Side-chain substitutions in a minibinder against a nucleotidyl transferase domain

The target, a polymerase nucleotidyl transferase domain-containing protein from unclassified Chloroflexota: MGEKGIRIRDIEHLKELLCGSPVAIKTAFLFGSRARGDYLEESDWDIMIISPEFANISFPDRATIFLRKIPLRRVELLCYTEKEFEERIGEIGIVAEATKGKRLV

The 93-residue starting binder: MKYTFEEIVEKAKELAEERNKNYEPDVEIKFYVTRDGDMVILSAEAPEFMFSKYFPNDYDLDYAEDRAFEFLDEVLEDYEITNGNIRVIPREQ

Structure prediction before any mutation:
Amino acid sequence: MGEKGIRIRDIEHLKELLCGSPVAIKTAFLFGSRARGDYLEESDWDIMIISPEFANISFPDRATIFLRKIPLRRVELLCYTEKEFEERIGEIGIVAEATKGKRLV
Amino acid sequence: MKYTFEEIVEKAKELAEERNKNYEPDVEIKFYVTRDGDMVILSAEAPEFMFSKYFPNDYDLDYAEDRAFEFLDEVLEDYEITNGNIRVIPREQ
Repeated sequence: MGEKGIRIRDIEHLKELLCGSPVAIKTAFLFGSRARGDYLEESDWDIMIISPEFANISFPDRATIFLRKIPLRRVELLCYTEKEFEERIGEIGIVAEATKGKRLV
Repeated sequence: MKYTFEEIVEKAKELAEERNKNYEPDVEIKFYVTRDGDMVILSAEAPEFMFSKYFPNDYDLDYAEDRAFEFLDEVLEDYEITNGNIRVIPREQ
């Protein structure tokens, strides 16, 4: 039985997938264990995506829409507009930590 | 082993209730359990944070929920929220 969705092989593969994305991506970051290098093979890929296309999409629908177009497996997605990102970058929290990771786009 | 959407929702409510015990909450956290075809997507939202944890429906439910709540606890610590009252909201697309 085959698995559904796309398994990310490594960071370069992830960059290629995001570069070809039908969702417009302003910028994106990899964070968490995959960015630090202390991951397990079963570890999730922690990805923050900033896109203007999220502006008129309620929060719980953003990842659904993204995954329908790019069905990535084993991901944790933070899906923000640029405004939401800018509002949070100056605060202590997950957004600031994500920008310390690896830029994907 | 796949689970039905109703089983996933019921498990999420059980975990939320266990998490919510014994504390008066600082903030209400909406925990969305969204069905999209064969995919179930777990998301959490509060006034000061938004994050999502996304799993295809081929994950073990207990693993997926443990990871989602672990991630939620990390976010609560980052925002200095000591307790959250988690309200599970099932959604179908």

The site comprised a target strand (R74 to Y80), a helical face bearing F59, P60, T64 and L67, and nearby loops. The binder's third strand paired with target L77, while its first two strands covered the helical face. Below, residues belong to the binder unless assigned to the target. All structures and binding effects were computed, and none was measured.

Variant 1. G to K at position 37, with N to D at position 57, was predicted to improve binding over the starting design. Neither loop position had held a steady contact, and afterward only D57 grazed target K4. Elsewhere, Y54 gained packing on target L72 and Y79 a hydrogen bond to the backbone of target I94, while M50 lost target E84. The benefit may therefore have been indirect. This variant became the running best.

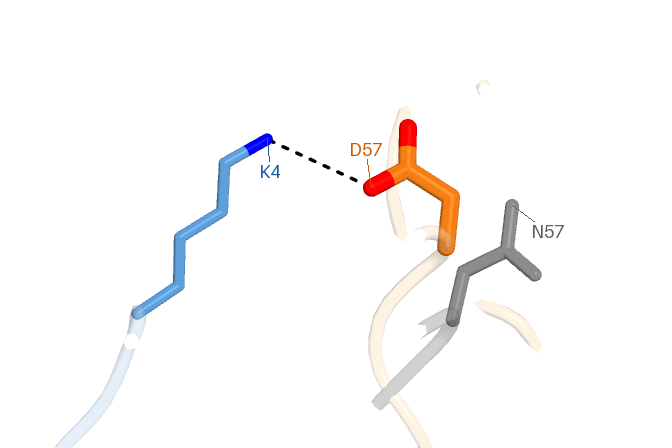
N to D at position 57 near target K4, with the old side chain gray, the new one orange and target residues blue. These views use one predicted model apiece and draw its polar contacts as dashes; the description keeps to bonds found in a majority of the models.

Variant 2. Y to S at position 54 and V to Y at position 75 were together computed to be unfavorable. Y54, on the third strand, had packed against target L67 and L72, whereas serine made only a backbone hydrogen bond with target V75. The new tyrosine on the second helix reached target E76 and I94, apparently without compensating for the lost hydrophobic packing.

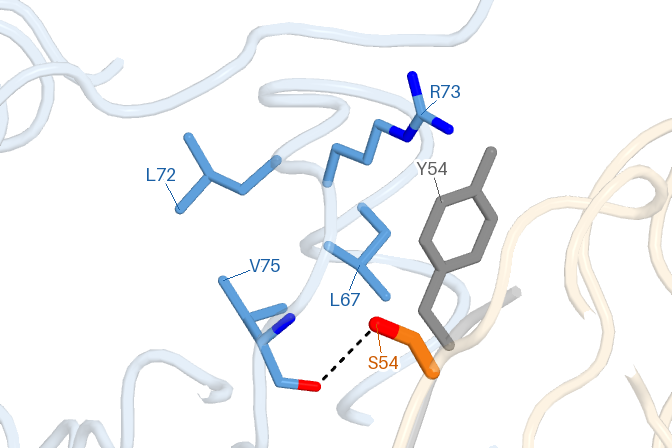
Y to S at position 54, with target L67, L72, R73 and V75.

Variant 3. Pairing Y to S at position 54 with D to K at position 58 was predicted to impair binding. Serine again gave up the leucine packing, and the charge reversal in the loop removed a salt bridge to target R73. The binder shifted, and either loss could have contributed.

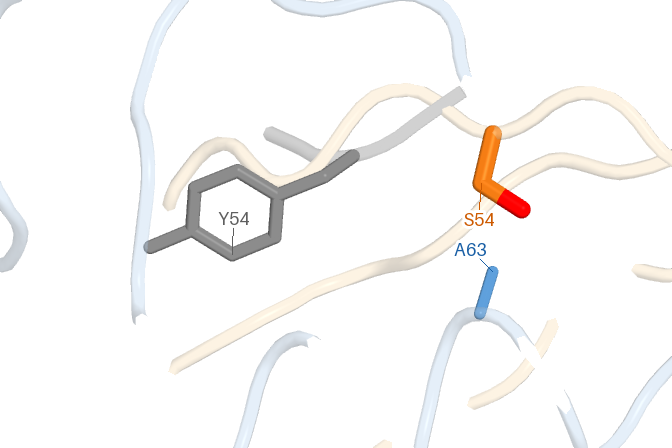
Y to S at position 54 near target A63, with the old binder laid onto the new pose.

Variant 4. D to S at position 36, with K to R at position 53, was computed to be unfavorable. Arginine preserved the lysine's salt bridges to target D44 and E76. On the first strand, however, serine lost packing on target T64 and reduced the salt bridge with target R68 to a hydrogen bond, a plausible cost. Y54 also lost target L72.

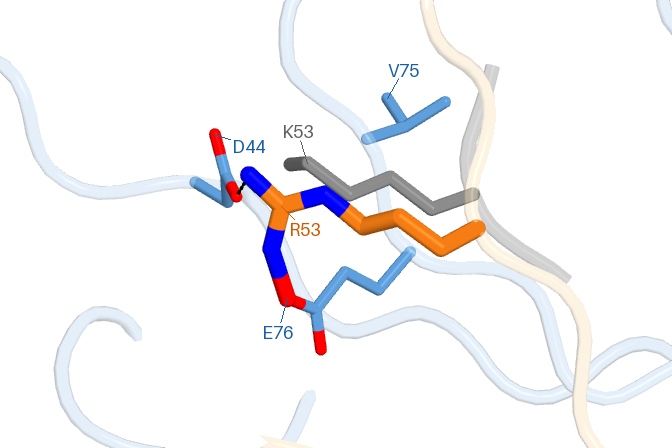
K to R at position 53, with target D44, V75 and E76.

Variant 5. M to I at position 50 and K to L at position 53 were predicted to impair binding severely. No reliable complex emerged, so the new contacts were unknown. M50 had packed on target F59 and Y80, which a shorter, branched residue might not reach, and leucine could not replace the salt bridges of K53.

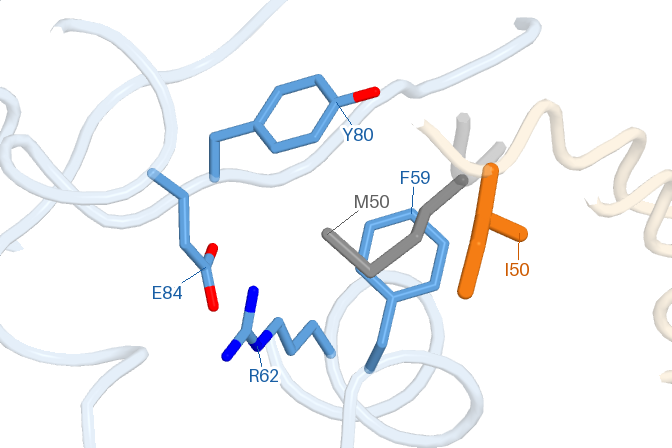
M to I at position 50, with target F59, R62, Y80 and E84.

Variant 6. The combination of D to H at position 36 and E to D at position 80 was computed to be strongly unfavorable. Histidine packed on target T64 and R68 and hydrogen-bonded to the latter, but the salt bridge disappeared. Position 80 made no steady contact in either form. As in variant 4, the result suggested that target R68 prefers an acidic partner.

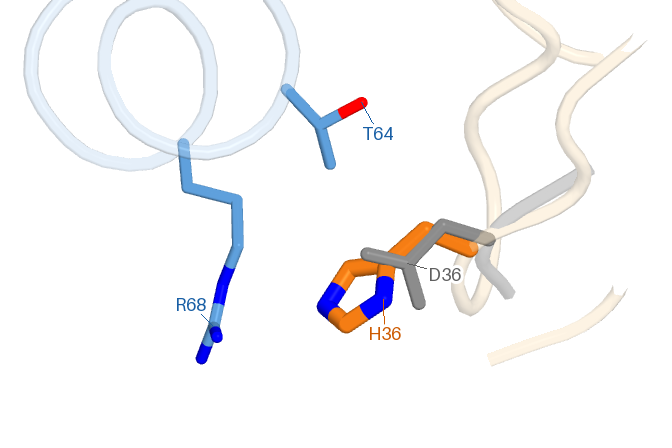
D to H at position 36, with target T64 and R68.

Variant 7. K to S at position 53, with D to W at position 57, was predicted to improve binding greatly. Serine traded the salt bridges to target D44 and E76 for a hydrogen bond to E76, and W57 made no steady contact. Y54 gained a backbone hydrogen bond with target R74, F55 packed on target D44 and M39 on target L67, although D58 lost its salt bridge. A smaller residue at position 53 may have let the strands settle together, but the substitutions were not tested separately. Both were carried forward in the new running best.

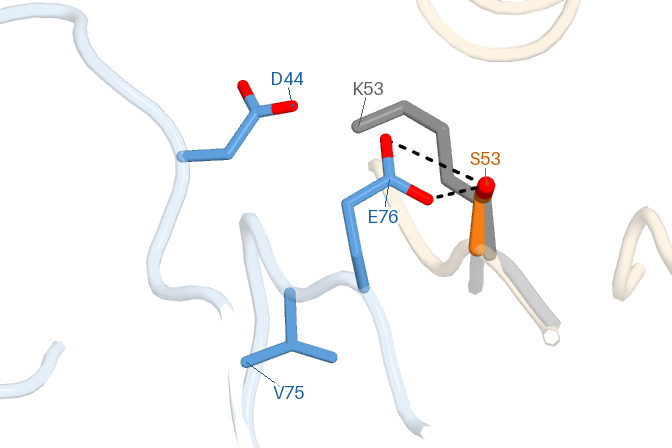
K to S at position 53, with target D44, V75 and E76.

Variant 8. S to Y at position 53 and V to Y at position 75 were computed to be highly unfavorable. The binder could not be placed with confidence. In the running best, S53 bonded to target E76 and V75 packed on target I94, and two bulky rings may have crowded these positions.

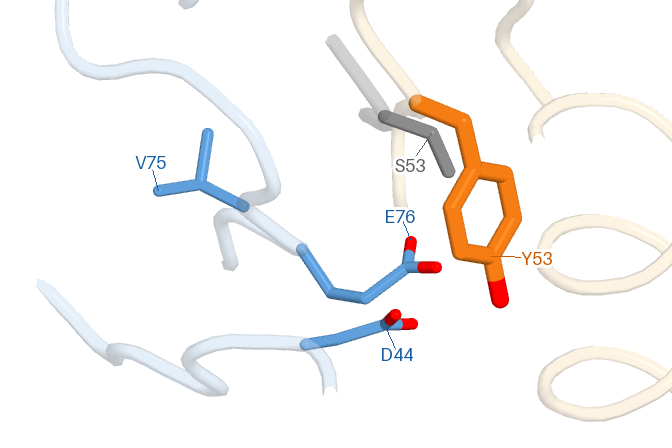
S to Y at position 53 near target D44, V75 and E76, with the variant laid onto the earlier pose.

Variant 9. F to I at position 31, together with Y to S at position 54, was predicted to impair binding sharply. Position 31 had no steady target contact before or after. Y54 had packed on target L67, L72 and R73 and paired through its backbone with target R74 and V75. Serine paired with target L77 instead, and E74 approached the like charge of target E76. The ring may have helped keep the strands aligned.

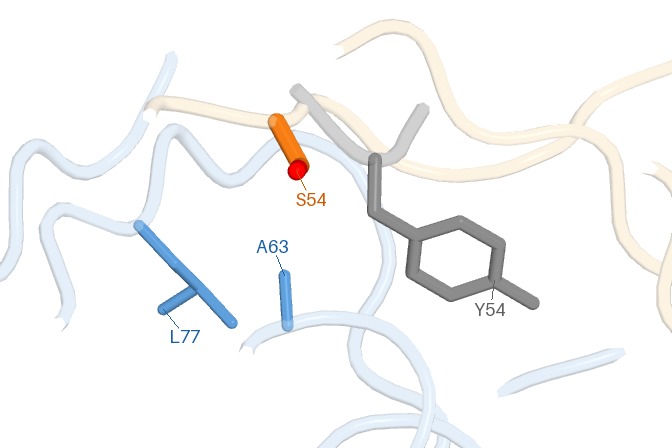
Y to S at position 54 near target A63 and L77, with the old binder laid onto the new pose.

Variant 10. V to Y at position 75 and G to P at position 84 were computed to be strongly unfavorable. Tyrosine kept the packing on target I94 and hydrogen-bonded to target E76, but S53 lost its own bond to that residue and Y54 lost its backbone pairing. Position 84 remained without steady contact, although proline could have distorted the fourth strand.

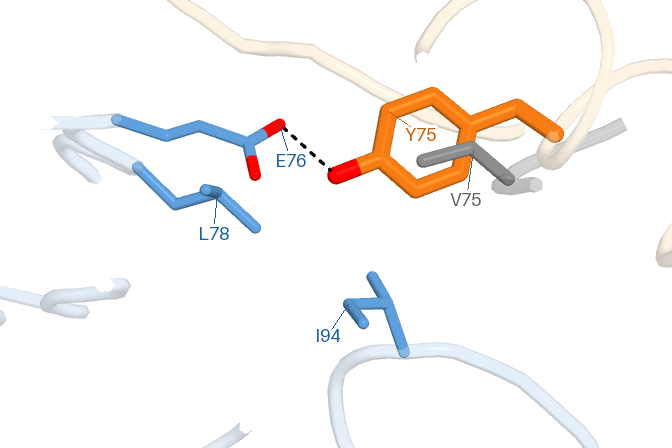
V to Y at position 75, with target E76, L78 and I94.

Variant 11. With E to K at position 45 and F to L at position 71, binding was predicted to be severely impaired. E45, on the second strand, had packed on target F59, and F71, on the second helix, on target E76. No dependable pose remained to distinguish the effect of reversing a charge from that of removing a ring.

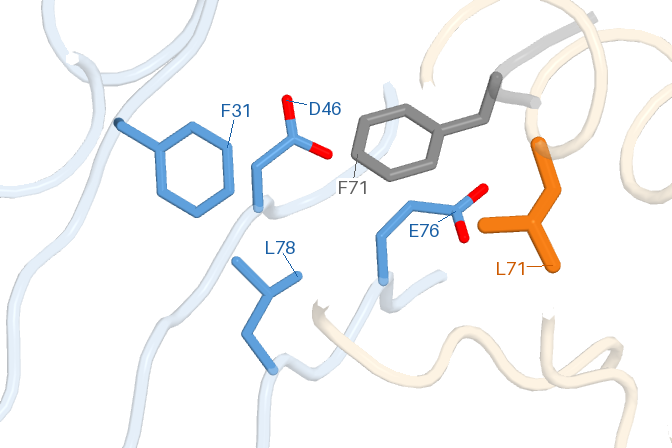
F to L at position 71 near target F31, D46, E76 and L78, with the variant laid onto the earlier pose.

Variant 12. I to L at position 41, with F to H at position 49, was computed to be highly unfavorable. Leucine retained target T64 and L67 but lost A63. F49 had brushed target Y80, R88 and I94, and the more polar histidine brushed only R88. The binder moved and S52 lost its pairing with target L77, suggesting that modest changes in shape could unseat the strand.

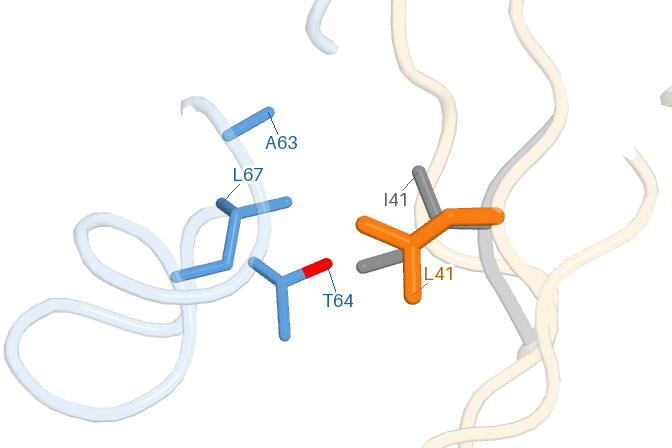
I to L at position 41, with target A63, T64 and L67.

Variant 13. F to W at position 49 and R to G at position 91 were predicted to impair binding greatly. The complex was too uncertain to assign contacts. Glycine removed a fourth-strand side chain that had packed on target P60 and formed a salt bridge with target D61, while tryptophan may have been too large for its position.

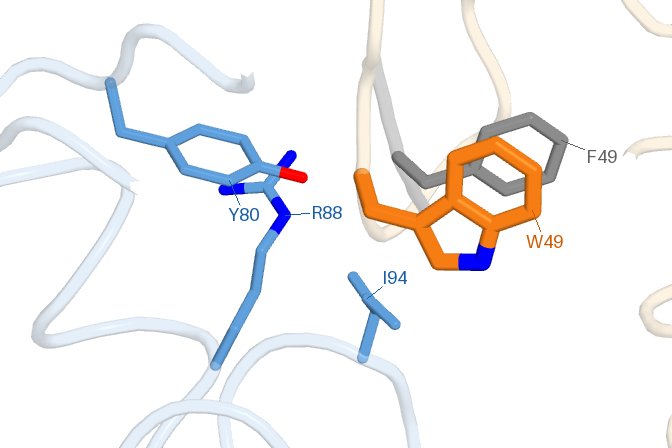
F to W at position 49, with target Y80, R88 and I94.

Variant 14. S to Y at position 53, combined with E to D at position 80, was computed to be strongly unfavorable. Tyrosine only grazed target V75 and E76, losing the serine's hydrogen bond. The Y54 bond to target R74 and F55 packing on target D44, both gained in variant 7, vanished. With position 80 again lacking contact, bulk at position 53 was the likelier cause.

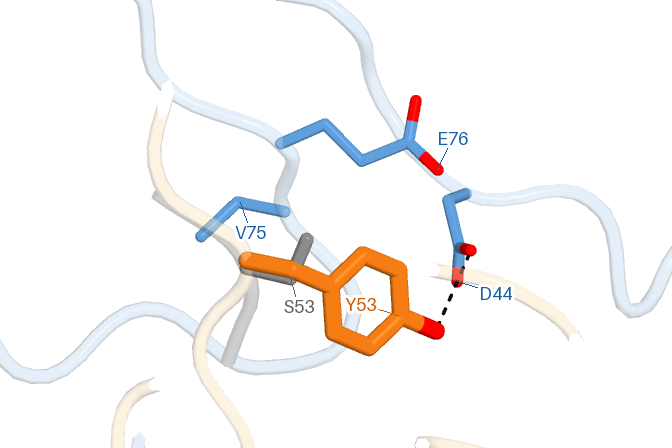
S to Y at position 53, with target D44, V75 and E76.

Variant 15. P to R at position 47 and Y to N at position 54 were predicted to impair binding markedly. The loop at position 47 lost its backbone hydrogen bond to target R88. Asparagine touched target L67 and bonded to the backbone of target L72, but the pairing with target R74 and V75 was gone and the binder shifted. A smaller polar residue again seemed a poor substitute for the ring.

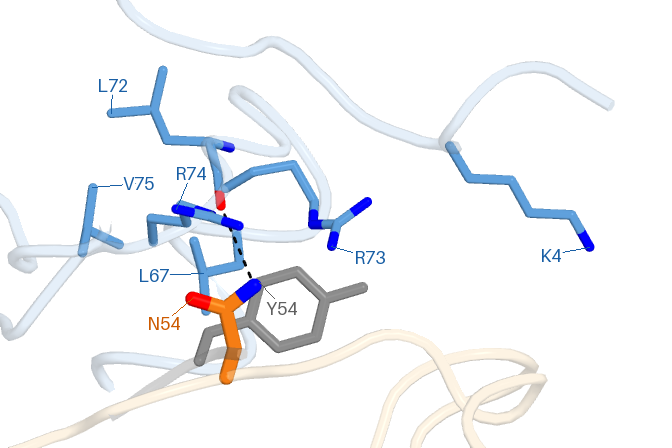
Y to N at position 54, with target K4, L67, L72, R73, R74 and V75.

Variant 16. T to H at position 34, with R to Y at position 91, was computed to be about neutral. Threonine on the first strand had only skimmed target P60 and T64, whereas histidine hydrogen-bonded to both and packed on target D61 and T64. Tyrosine kept the packing on target P60 but replaced the salt bridge to target D61 with a hydrogen bond and packing. Gains and losses may have canceled, and the running best stayed unchanged.

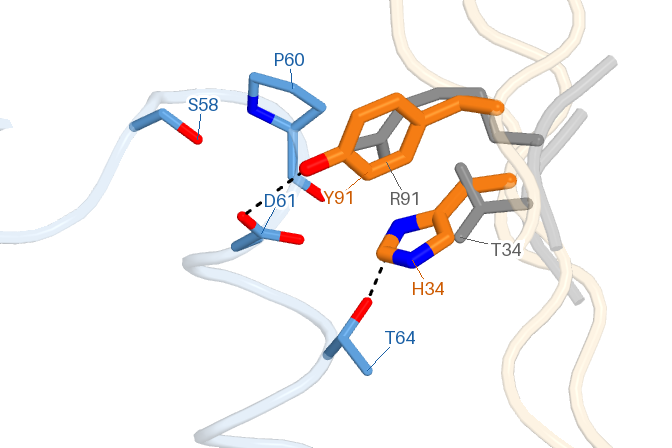
T to H at position 34 and R to Y at position 91, with target S58, P60, D61 and T64.

Variant 17. Y to F at position 59 and D to Y at position 60 were predicted to impair binding severely. The ring at position 59 moved from target R73 to R74, and position 60 lost its light contact with target R74. The binder shifted and Y54 lost a backbone bond. Removing a hydroxyl and a negative charge beside these arginines may have unsettled the loop.

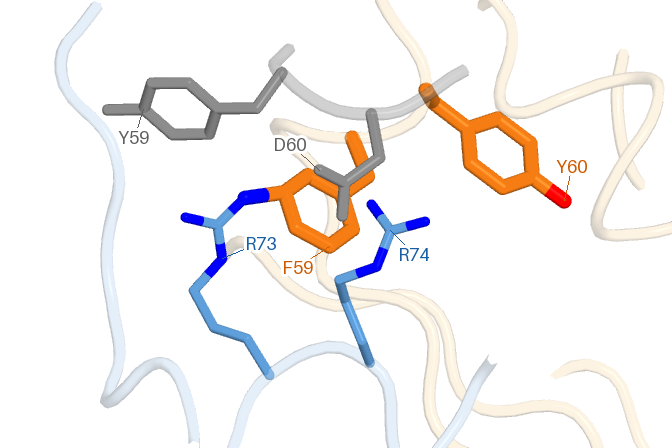
Y to F at position 59 and D to Y at position 60 near target R73 and R74, with the old binder laid onto the new pose.

The best design overall was variant 7, which carried K37, S53 and W57. It was predicted to bind far better than the starting design, through a confidently modeled interface.

Its sequence: MKYTFEEIVEKAKELAEERNKNYEPDVEIKFYVTRDKDMVILSAEAPEFMFSSYFPWDYDLDYAEDRAFEFLDEVLEDYEITNGNIRVIPREQ

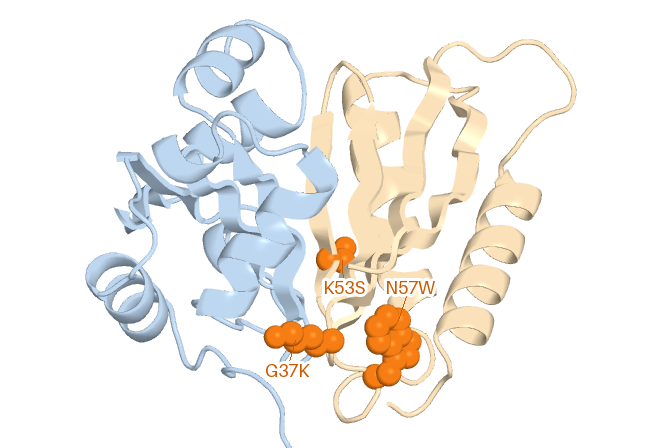
The final complex, with the target pale blue, the binder pale orange and side chains that differ from the start as orange spheres.

Taken together, the predictions favored a binder strand paired with the target's strand through the backbones of positions 52 and 54. Along it, they favored methionine at position 50 against target F59 and Y80, a small hydrogen-bonding residue at position 53 facing target E76, and tyrosine at position 54 over target L67 and L72. On the helical face, the preferred arrangement placed hydrophobic M39 and I41 against target L67, an acid at position 36 opposite target R68, and a large polar residue at position 91 beside target P60 and D61. F71 and V75 added packing on target E76 and I94.

The predictions argued against small polar residues at position 54, tyrosine at position 53 or 75, and loss of the charge at position 36. Because every variant carried two substitutions, these preferences remain inferences. New contacts generally brought no predicted benefit when the strand pairing was disturbed.